# Mutating a minibinder against a Eubacteriales replication-relaxation protein

The target was a replication-relaxation protein from Eubacteriales.

Target sequence: MVGLVVVTERDRNVLAFIARWRFVTLEQLFKAGLFSSAYNTCYKRLLALRRASLIKSGRLSCGRLYYYLTPLGGEEIGLAVPWYARIFRNAGVDTVLKCLVACDFALAMGIEYLPRREVLSRWMDADYDVLKRCLRSSDLFFEKDGWLHVLAIDYQYSLKYLAERIKLYSRLPSGIRQQLMINFLVFSESRQKQVMKAAADSGVKVKVIKANWKY

Starting binder, 69 residues: SALEELFAFLERVKARESMKKNRKELERLEEEFRATGGSRAAKKALLNFLAKNLWDDTFEPFFEIMQKA

Co-folded model of the target and the binder:
Amino acid sequence: MVGLVVVTERDRNVLAFIARWRFVTLEQLFKAGLFSSAYNTCYKRLLALRRASLIKSGRLSCGRLYYYLTPLGGEEIGLAVPWYARIFRNAGVDTVLKCLVACDFALAMGIEYLPRREVLSRWMDADYDVLKRCLRSSDLFFEKDGWLHVLAIDYQYSLKYLAERIKLYSRLPSGIRQQLMINFLVFSESRQKQVMKAAADSGVKVKVIKANWKY
Amino acid sequence: SALEELFAFLERVKARESMKKNRKELERLEEEFRATGGSRAAKKALLNFLAKNLWDDTFEPFFEIMQKA
Repeated sequence: MVGLVVVTERDRNVLAFIARWRFVTLEQLFKAGLFSSAYNTCYKRLLALRRASLIKSGRLSCGRLYYYLTPLGGEEIGLAVPWYARIFRNAGVDTVLKCLVACDFALAMGIEYLPRREVLSRWMDADYDVLKRCLRSSDLFFEKDGWLHVLAIDYQYSLKYLAERIKLYSRLPSGIRQQLMINFLVFSESRQKQVMKAAADSGVKVKVIKANWKY
Repeated sequence: SALEELFAFLERVKARESMKKNRKELERLEEEFRATGGSRAAKKALLNFLAKNLWDDTFEPFFEIMQKA
């Protein structure tokens, strides 16, 4: 028994947000409006949740902390998820960073994401190998103005992989592609130009968004 | 067979405490799937229901089995 904490409604909302995004920072929890108090008070609360074994933390090379849920934390919010699920485990730095960047994007854009399992259900008629690879290449799914959007974070990938990634989406049935937008998130003007060129004449609708790398 | 694997998977899902509230509806959907020989409509209804009620780690293996069936 690691210490007793009275779990509040806000605590449950924090745990649910962590479950949703898998890896988050304190800044993201703050931006999500989960804390109305001073930043230091928010940090102290996360420390209490960690000491109670409801969350765990890791540290990026830049020194920033990130947080992820434990099975006990999942039980506290009634998640019907087995203890061995990936959301309860740390990950390699690339996976953590992609989760953090996806969460940053969603908060900035006011997006509510669509779970991968719901996309699978919608696309049940697509060729399974193509579908599975498309989902693996996609960092976030969301709906906007009648379109299904993919966020594809372009982090440390080769030009060859970029071309293969775009070609993969072009293999989806036309009925899917006609209302599908692939949003590439890039972190340099050079890469933005490369993606735009690779996407030209691809048969896939592509939007390229340039952002500043924060990590 | 793929169908035997699918129904065995559904039995494990139905046995979960988290599925207690939804067990009756899942059984209805399974019965429709069996009665129609796995029609597209029955398959889609079952997939949609499970997508709302299962986590990705459980749903994705089921989806894979369903695509083979």

The site spanned two stretches of the target. One ran from a loop carrying Ala80, Val81 and Pro82 to Arg86. The other began around Arg116 and Arg117 and continued past Leu120, Ser121 and Met124 to Tyr128 and Leu131.

All structures and binding effects here were computed, not measured. Each round put one mutation into the current lead, the best design up to that point.

## Around the target's Arg117

Round 1 was D56P, in binder helix 4, where Asp56 formed a salt bridge with the target's Arg117. The predicted hold on the target was looser. No reliable pose emerged, but proline cannot keep that charge pair and also restricts the backbone, so either could have contributed.

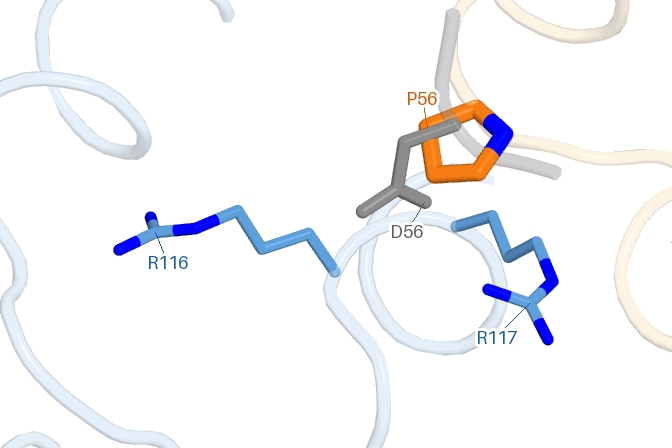
D56P beside target Arg116 and Arg117, with the old side chain in gray, the new one in orange and target residues in blue. Dashes in these pictures mark polar contacts in a single prediction; the description keeps to bonds found in a majority of the models.

Round 2, L54E, changed a binder loop residue whose backbone hydrogen-bonded to target Arg117. Against the current lead, modelled binding was weaker, and the complex could not be placed with confidence. Glutamate offers the same backbone atoms, so the loss of leucine's nonpolar side chain may have unsettled the loop.

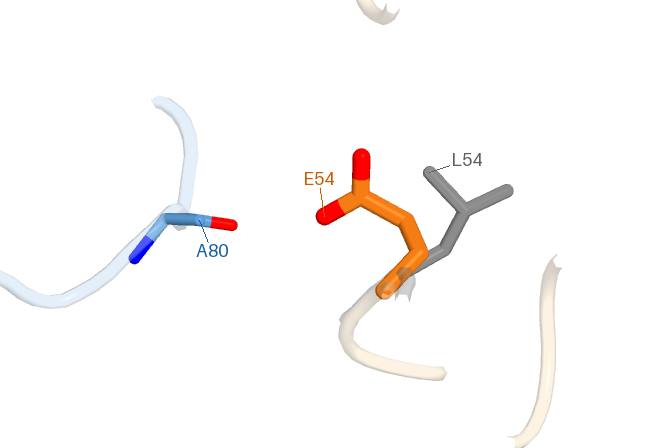
L54E shown with target Ala80.

Round 3, F59Y, added a hydroxyl to the binder ring that lay against target Arg117 and Leu120. It made the binder less sticky in the prediction. The pose was uncertain, though a hydroxyl could be hard to accommodate in a snug, largely nonpolar contact.

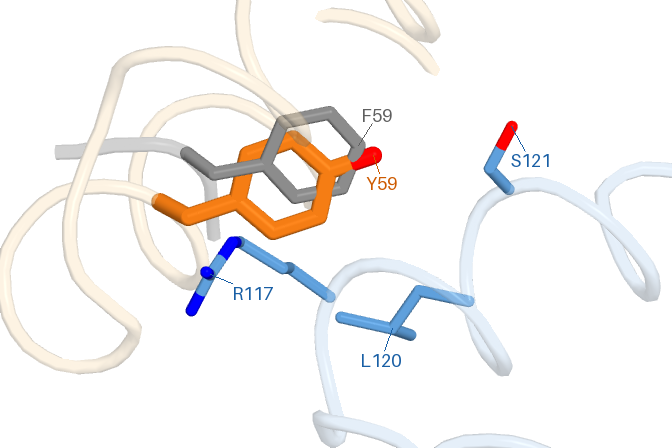
F59Y with target Arg117, Leu120 and Ser121.

Round 4 swapped that same ring for a small branched side chain with F59V. Computed binding was down relative to the current lead, again without a dependable pose. Valine was probably too short to fill the space beside target Arg117 and Leu120.

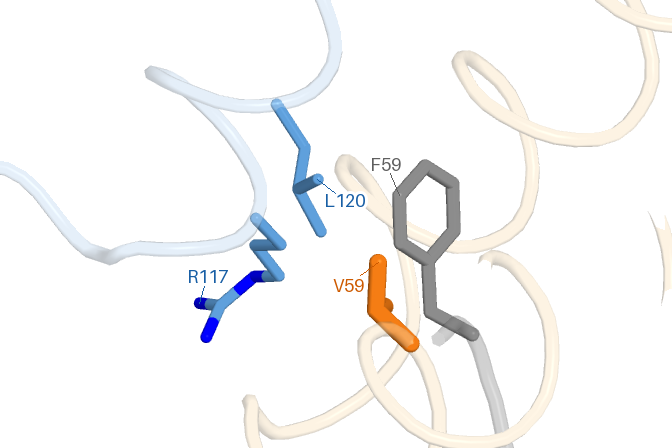
F59V next to target Arg117 and Leu120.

## Around the target's Ser121 and Met124

Round 5 was R40L, in binder helix 3, where Arg40 made a salt bridge with target Asp125. Predicted binding went down. There was no trustworthy model of the new contacts, but leucine's inability to pair with aspartate was the simplest explanation.

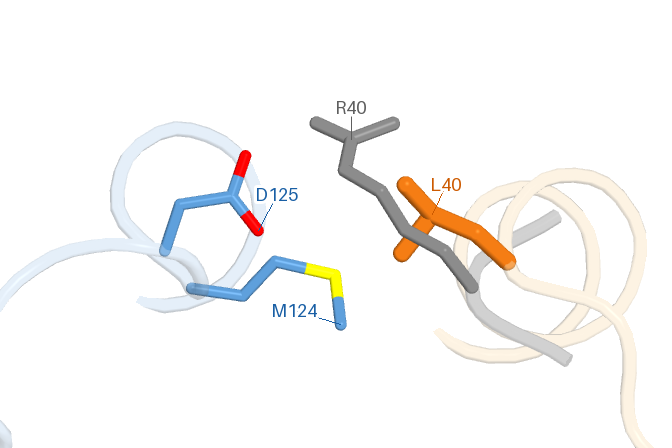
R40L with target Met124 and Asp125.

Round 6, L47V, shortened a helix 3 residue that rested on target Met124. This variant was expected to bind better, and it replaced the starting design as the current lead. Val47 sat against target Ser121. Binder Gln67 gained contact with target Tyr128, while binder Ala51 and Glu60 lost their respective contacts with target Glu118 and Leu120. The smaller side chain may have let the helices settle differently.

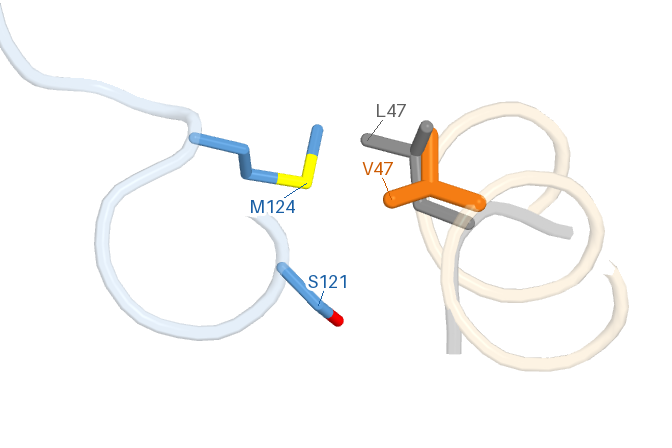
L47V beside target Ser121 and Met124.

Round 7 was F63V, at a helix 4 ring that touched target Leu120, Met124, Tyr128 and Leu131. The modelled grip loosened, and no convincing pose remained. Valine presumably could not span this broad hydrophobic patch.

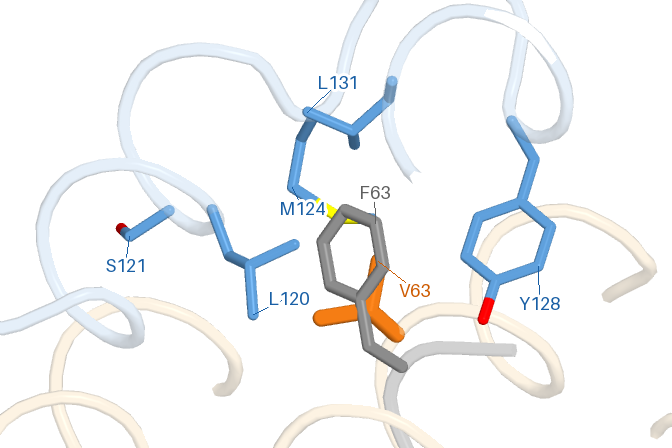
F63V among target Leu120, Ser121, Met124, Tyr128 and Leu131.

Round 8, N48D, put a charge on a helix 3 position that hydrogen-bonded to target Ser121. Predicted binding was stronger than for the current lead, so the mutation was kept alongside L47V. Asp48 retained the bond, and binder Arg40 gained contact with target Met124. A carboxylate may have been a better acceptor for the serine hydroxyl, and a better match for this arginine-rich surface.

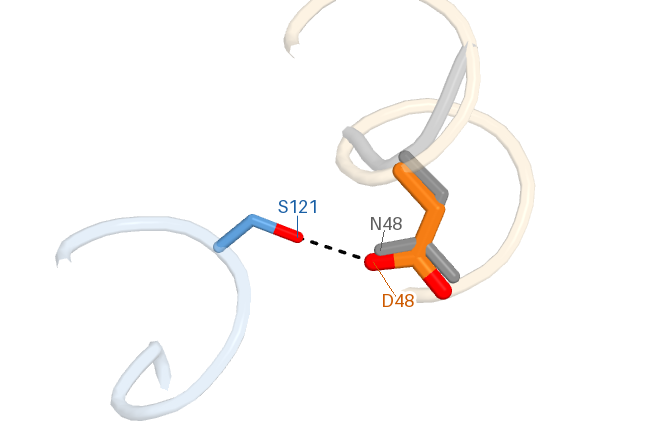
N48D with target Ser121.

Round 9, K43A, trimmed a helix 3 lysine that only grazed target Met124. It left the binder far less sticky by computation, with no well-defined pose. So slight a contact did not explain so large a loss.

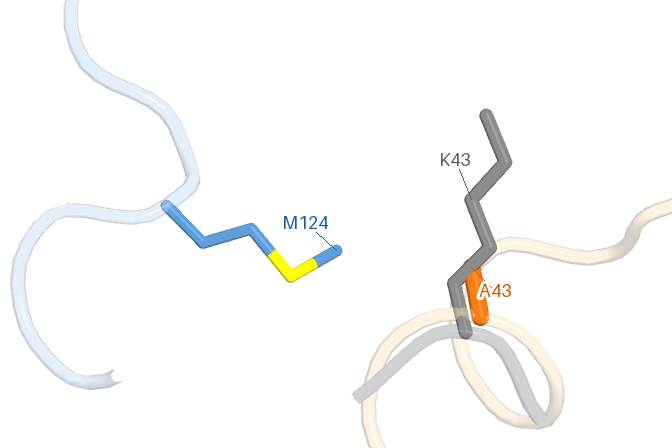
K43A near target Met124.

## The binder's loop and the start of helix 4

Round 10 was T58W, at a helix 4 threonine that just brushed target Pro82. Predicted binding was far down on the current lead. Trp58 did press against Pro82, so the contacts alone gave no explanation, although its bulk may have been awkward so close to the binder's loop.

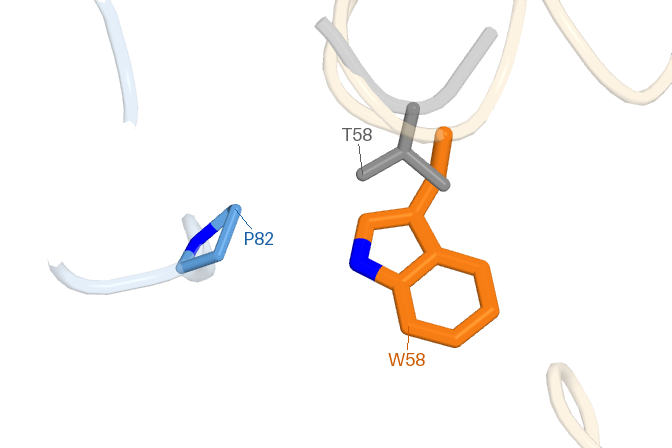
T58W beside target Pro82.

Round 11, F59S, returned to the ring lying on target Arg117 and Leu120. Computed binding fell sharply, and the pose was unresolved. Together with tyrosine and valine, serine suggested that this position needed both the size and the wholly nonpolar ring of phenylalanine.

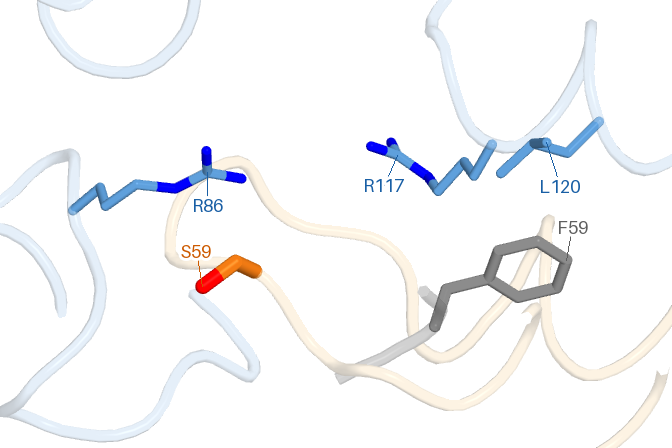
F59S laid onto the earlier design's pose, with target Arg86, Arg117 and Leu120.

Round 12 tried L54Q at the loop residue whose backbone bonded to target Arg117. Binding was predicted to deteriorate greatly, with no reliable placement of the binder. Since neutral glutamine and charged glutamate both lost ground, the likely problem was giving up leucine's hydrophobic side chain, rather than charge alone.

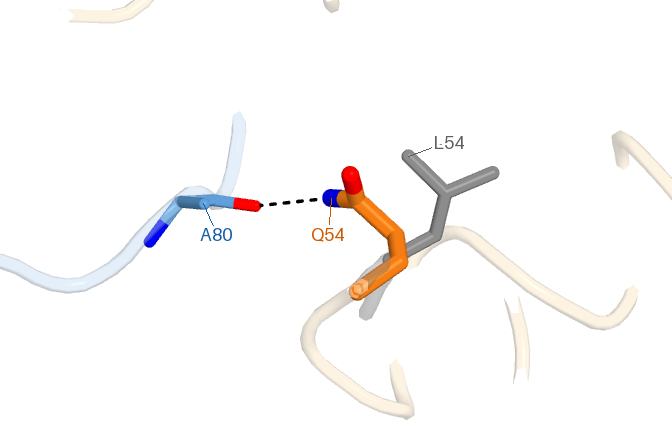
L54Q shown with target Ala80.

Round 13, W55D, replaced a binder loop tryptophan that lay on target Val81 and Ile87. The predicted hold became far tighter, and W55D joined L47V and N48D in the current lead. Asp55 touched target Val81 and Pro82, while binder Asp56 gained contact with target Arg116. A small acidic residue may have let the loop seat better while complementing the nearby target arginines.

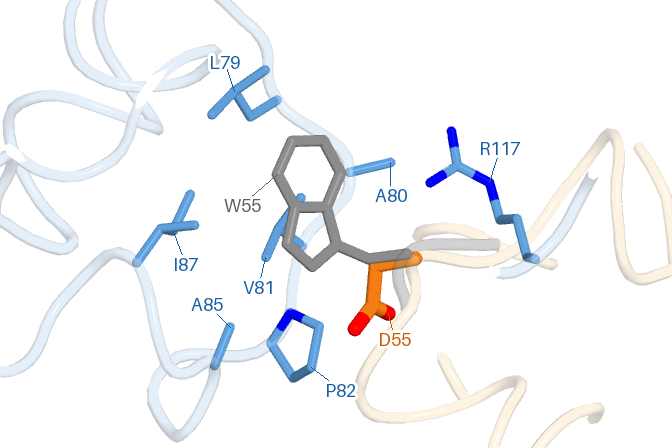
W55D with target Leu79, Ala80, Val81, Pro82, Ala85, Ile87 and Arg117.

## Along the target's backbone at Ser121 and Met124

Round 14 was Q67I, near the end of helix 4, where Gln67 hydrogen-bonded to the backbone of target Met124 and leaned on target Tyr128. Modelled binding was weaker than the current lead's. Ile67 kept the tyrosine contact but lost the bond, and binder Asp56 no longer rested on target Arg116. A new hydrogen bond from binder Glu64 to Tyr128 apparently did not compensate.

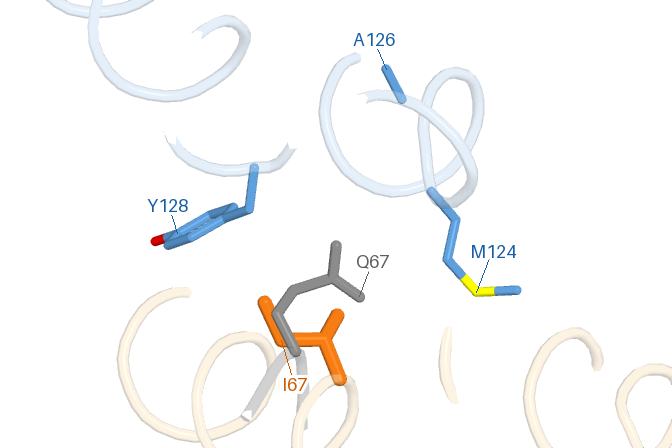
Q67I with target Met124, Ala126 and Tyr128.

Round 15, Q67L, replaced the same glutamine with a differently branched hydrophobe. The binder was predicted to be less sticky. Leu67 also touched target Tyr128 without bonding to Met124, and the contact between binder Asp56 and target Arg116 was again lost. Both variants pointed to the glutamine amide as the useful feature.

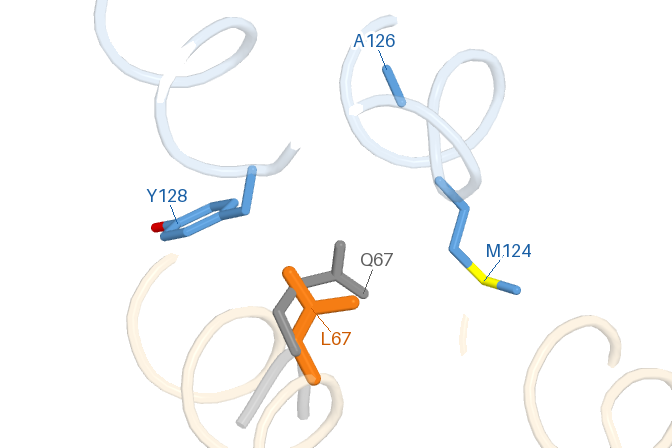
Q67L with target Met124, Ala126 and Tyr128.

Round 16 was K44I, in helix 3. In the current lead, Lys44 hydrogen-bonded to the backbone of target Ser121 and lay along target Met124. Computed binding was sharply down with the mutation. Ile44 kept only the methionine contact, and binder Arg40, Asp56 and Gln67 each lost an interaction. Lysine's polar tip probably helped position the wider interface.

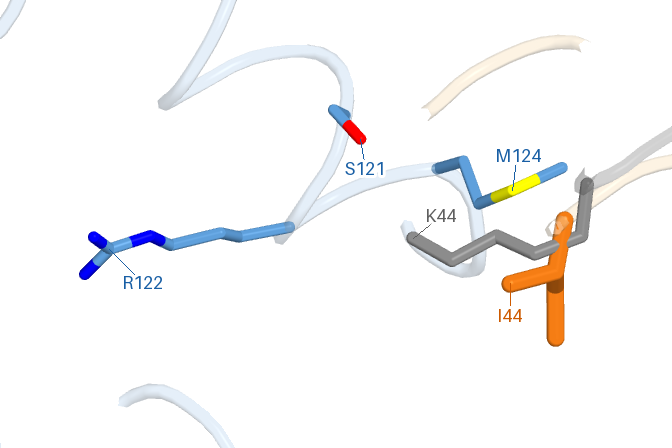
K44I beside target Ser121, Arg122 and Met124.

## Between the target's Val81 and Arg116

Round 17, D56E, lengthened the binder aspartate that nestled against target Arg116 and Arg117, forming a salt bridge with the latter and a hydrogen bond to its backbone. Predicted binding dropped. Glu56 kept those interactions and added a bond to the Arg116 backbone, but binder Glu60 lost its salt bridge with Arg116, and binder Arg40 came off target Met124. The extra length may have displaced neighbouring contacts.

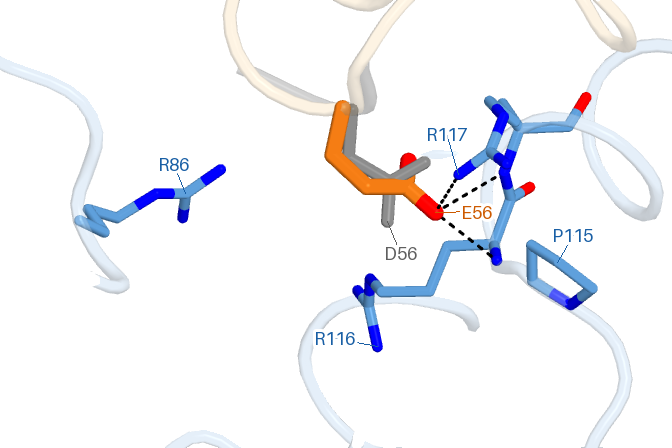
D56E with target Arg86, Pro115, Arg116 and Arg117.

Round 18, D55I, changed the loop aspartate that touched target Val81 and Pro82. This variant was expected to bind far worse than the current lead. Ile55 lay against target Arg117 instead, and binder Asp56 traded its contact with target Arg116 for one with Val81. Binder Ser18 and Arg40 also came away from target Ala80 and Met124, respectively. Like tryptophan, isoleucine seemed to seat this loop less well than a small acidic residue did.

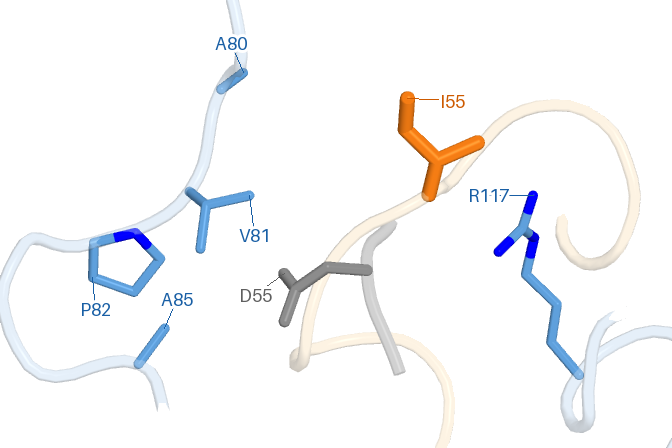
D55I with target Ala80, Val81, Pro82, Ala85 and Arg117.

## The interface as a whole

The best design carried L47V, N48D and W55D. It was predicted to bind far better than the start, and its interface was modelled with confidence.

Final sequence: SALEELFAFLERVKARESMKKNRKELERLEEEFRATGGSRAAKKALVDFLAKNLDDDTFEPFFEIMQKA

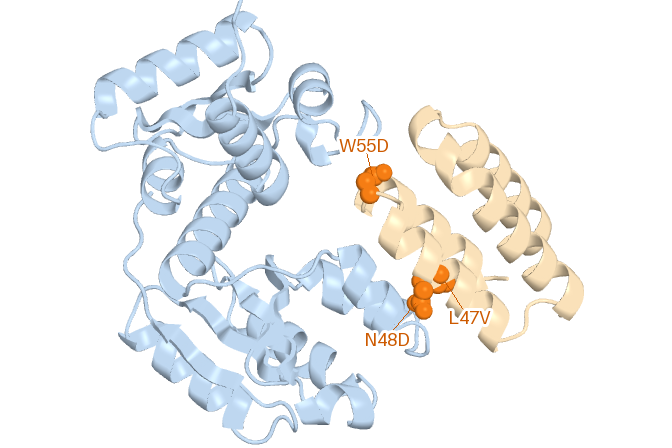
The final complex, with the target in pale blue, the binder in pale orange and the side chains changed by L47V, N48D and W55D as orange spheres.

The predictions favored an acidic binder surface facing the target's arginines. Binder Asp56 paired with target Arg117, Asp57 with Arg86, and Glu60 with both Arg86 and Arg116, although positions 57 and 60 were never varied. Aspartate was preferred over glutamate or proline at binder position 56, over large hydrophobes at 55, and over asparagine at 48, opposite target Ser121.

For nonpolar contacts, they favored binder Phe59 and Phe63 over the patch around target Leu120, a compact valine at 47 and leucine at 54. Around target Ser121, Met124 and Asp125, they favored the binder's long polar side chains Arg40, Lys44 and Gln67, along with Lys43 despite its minimal contact.

The changes to avoid, on these predictions, were shrinking either phenylalanine, adding a hydroxyl at 59, making 54 polar, putting tryptophan at 58, and trading those long polar side chains for aliphatic ones.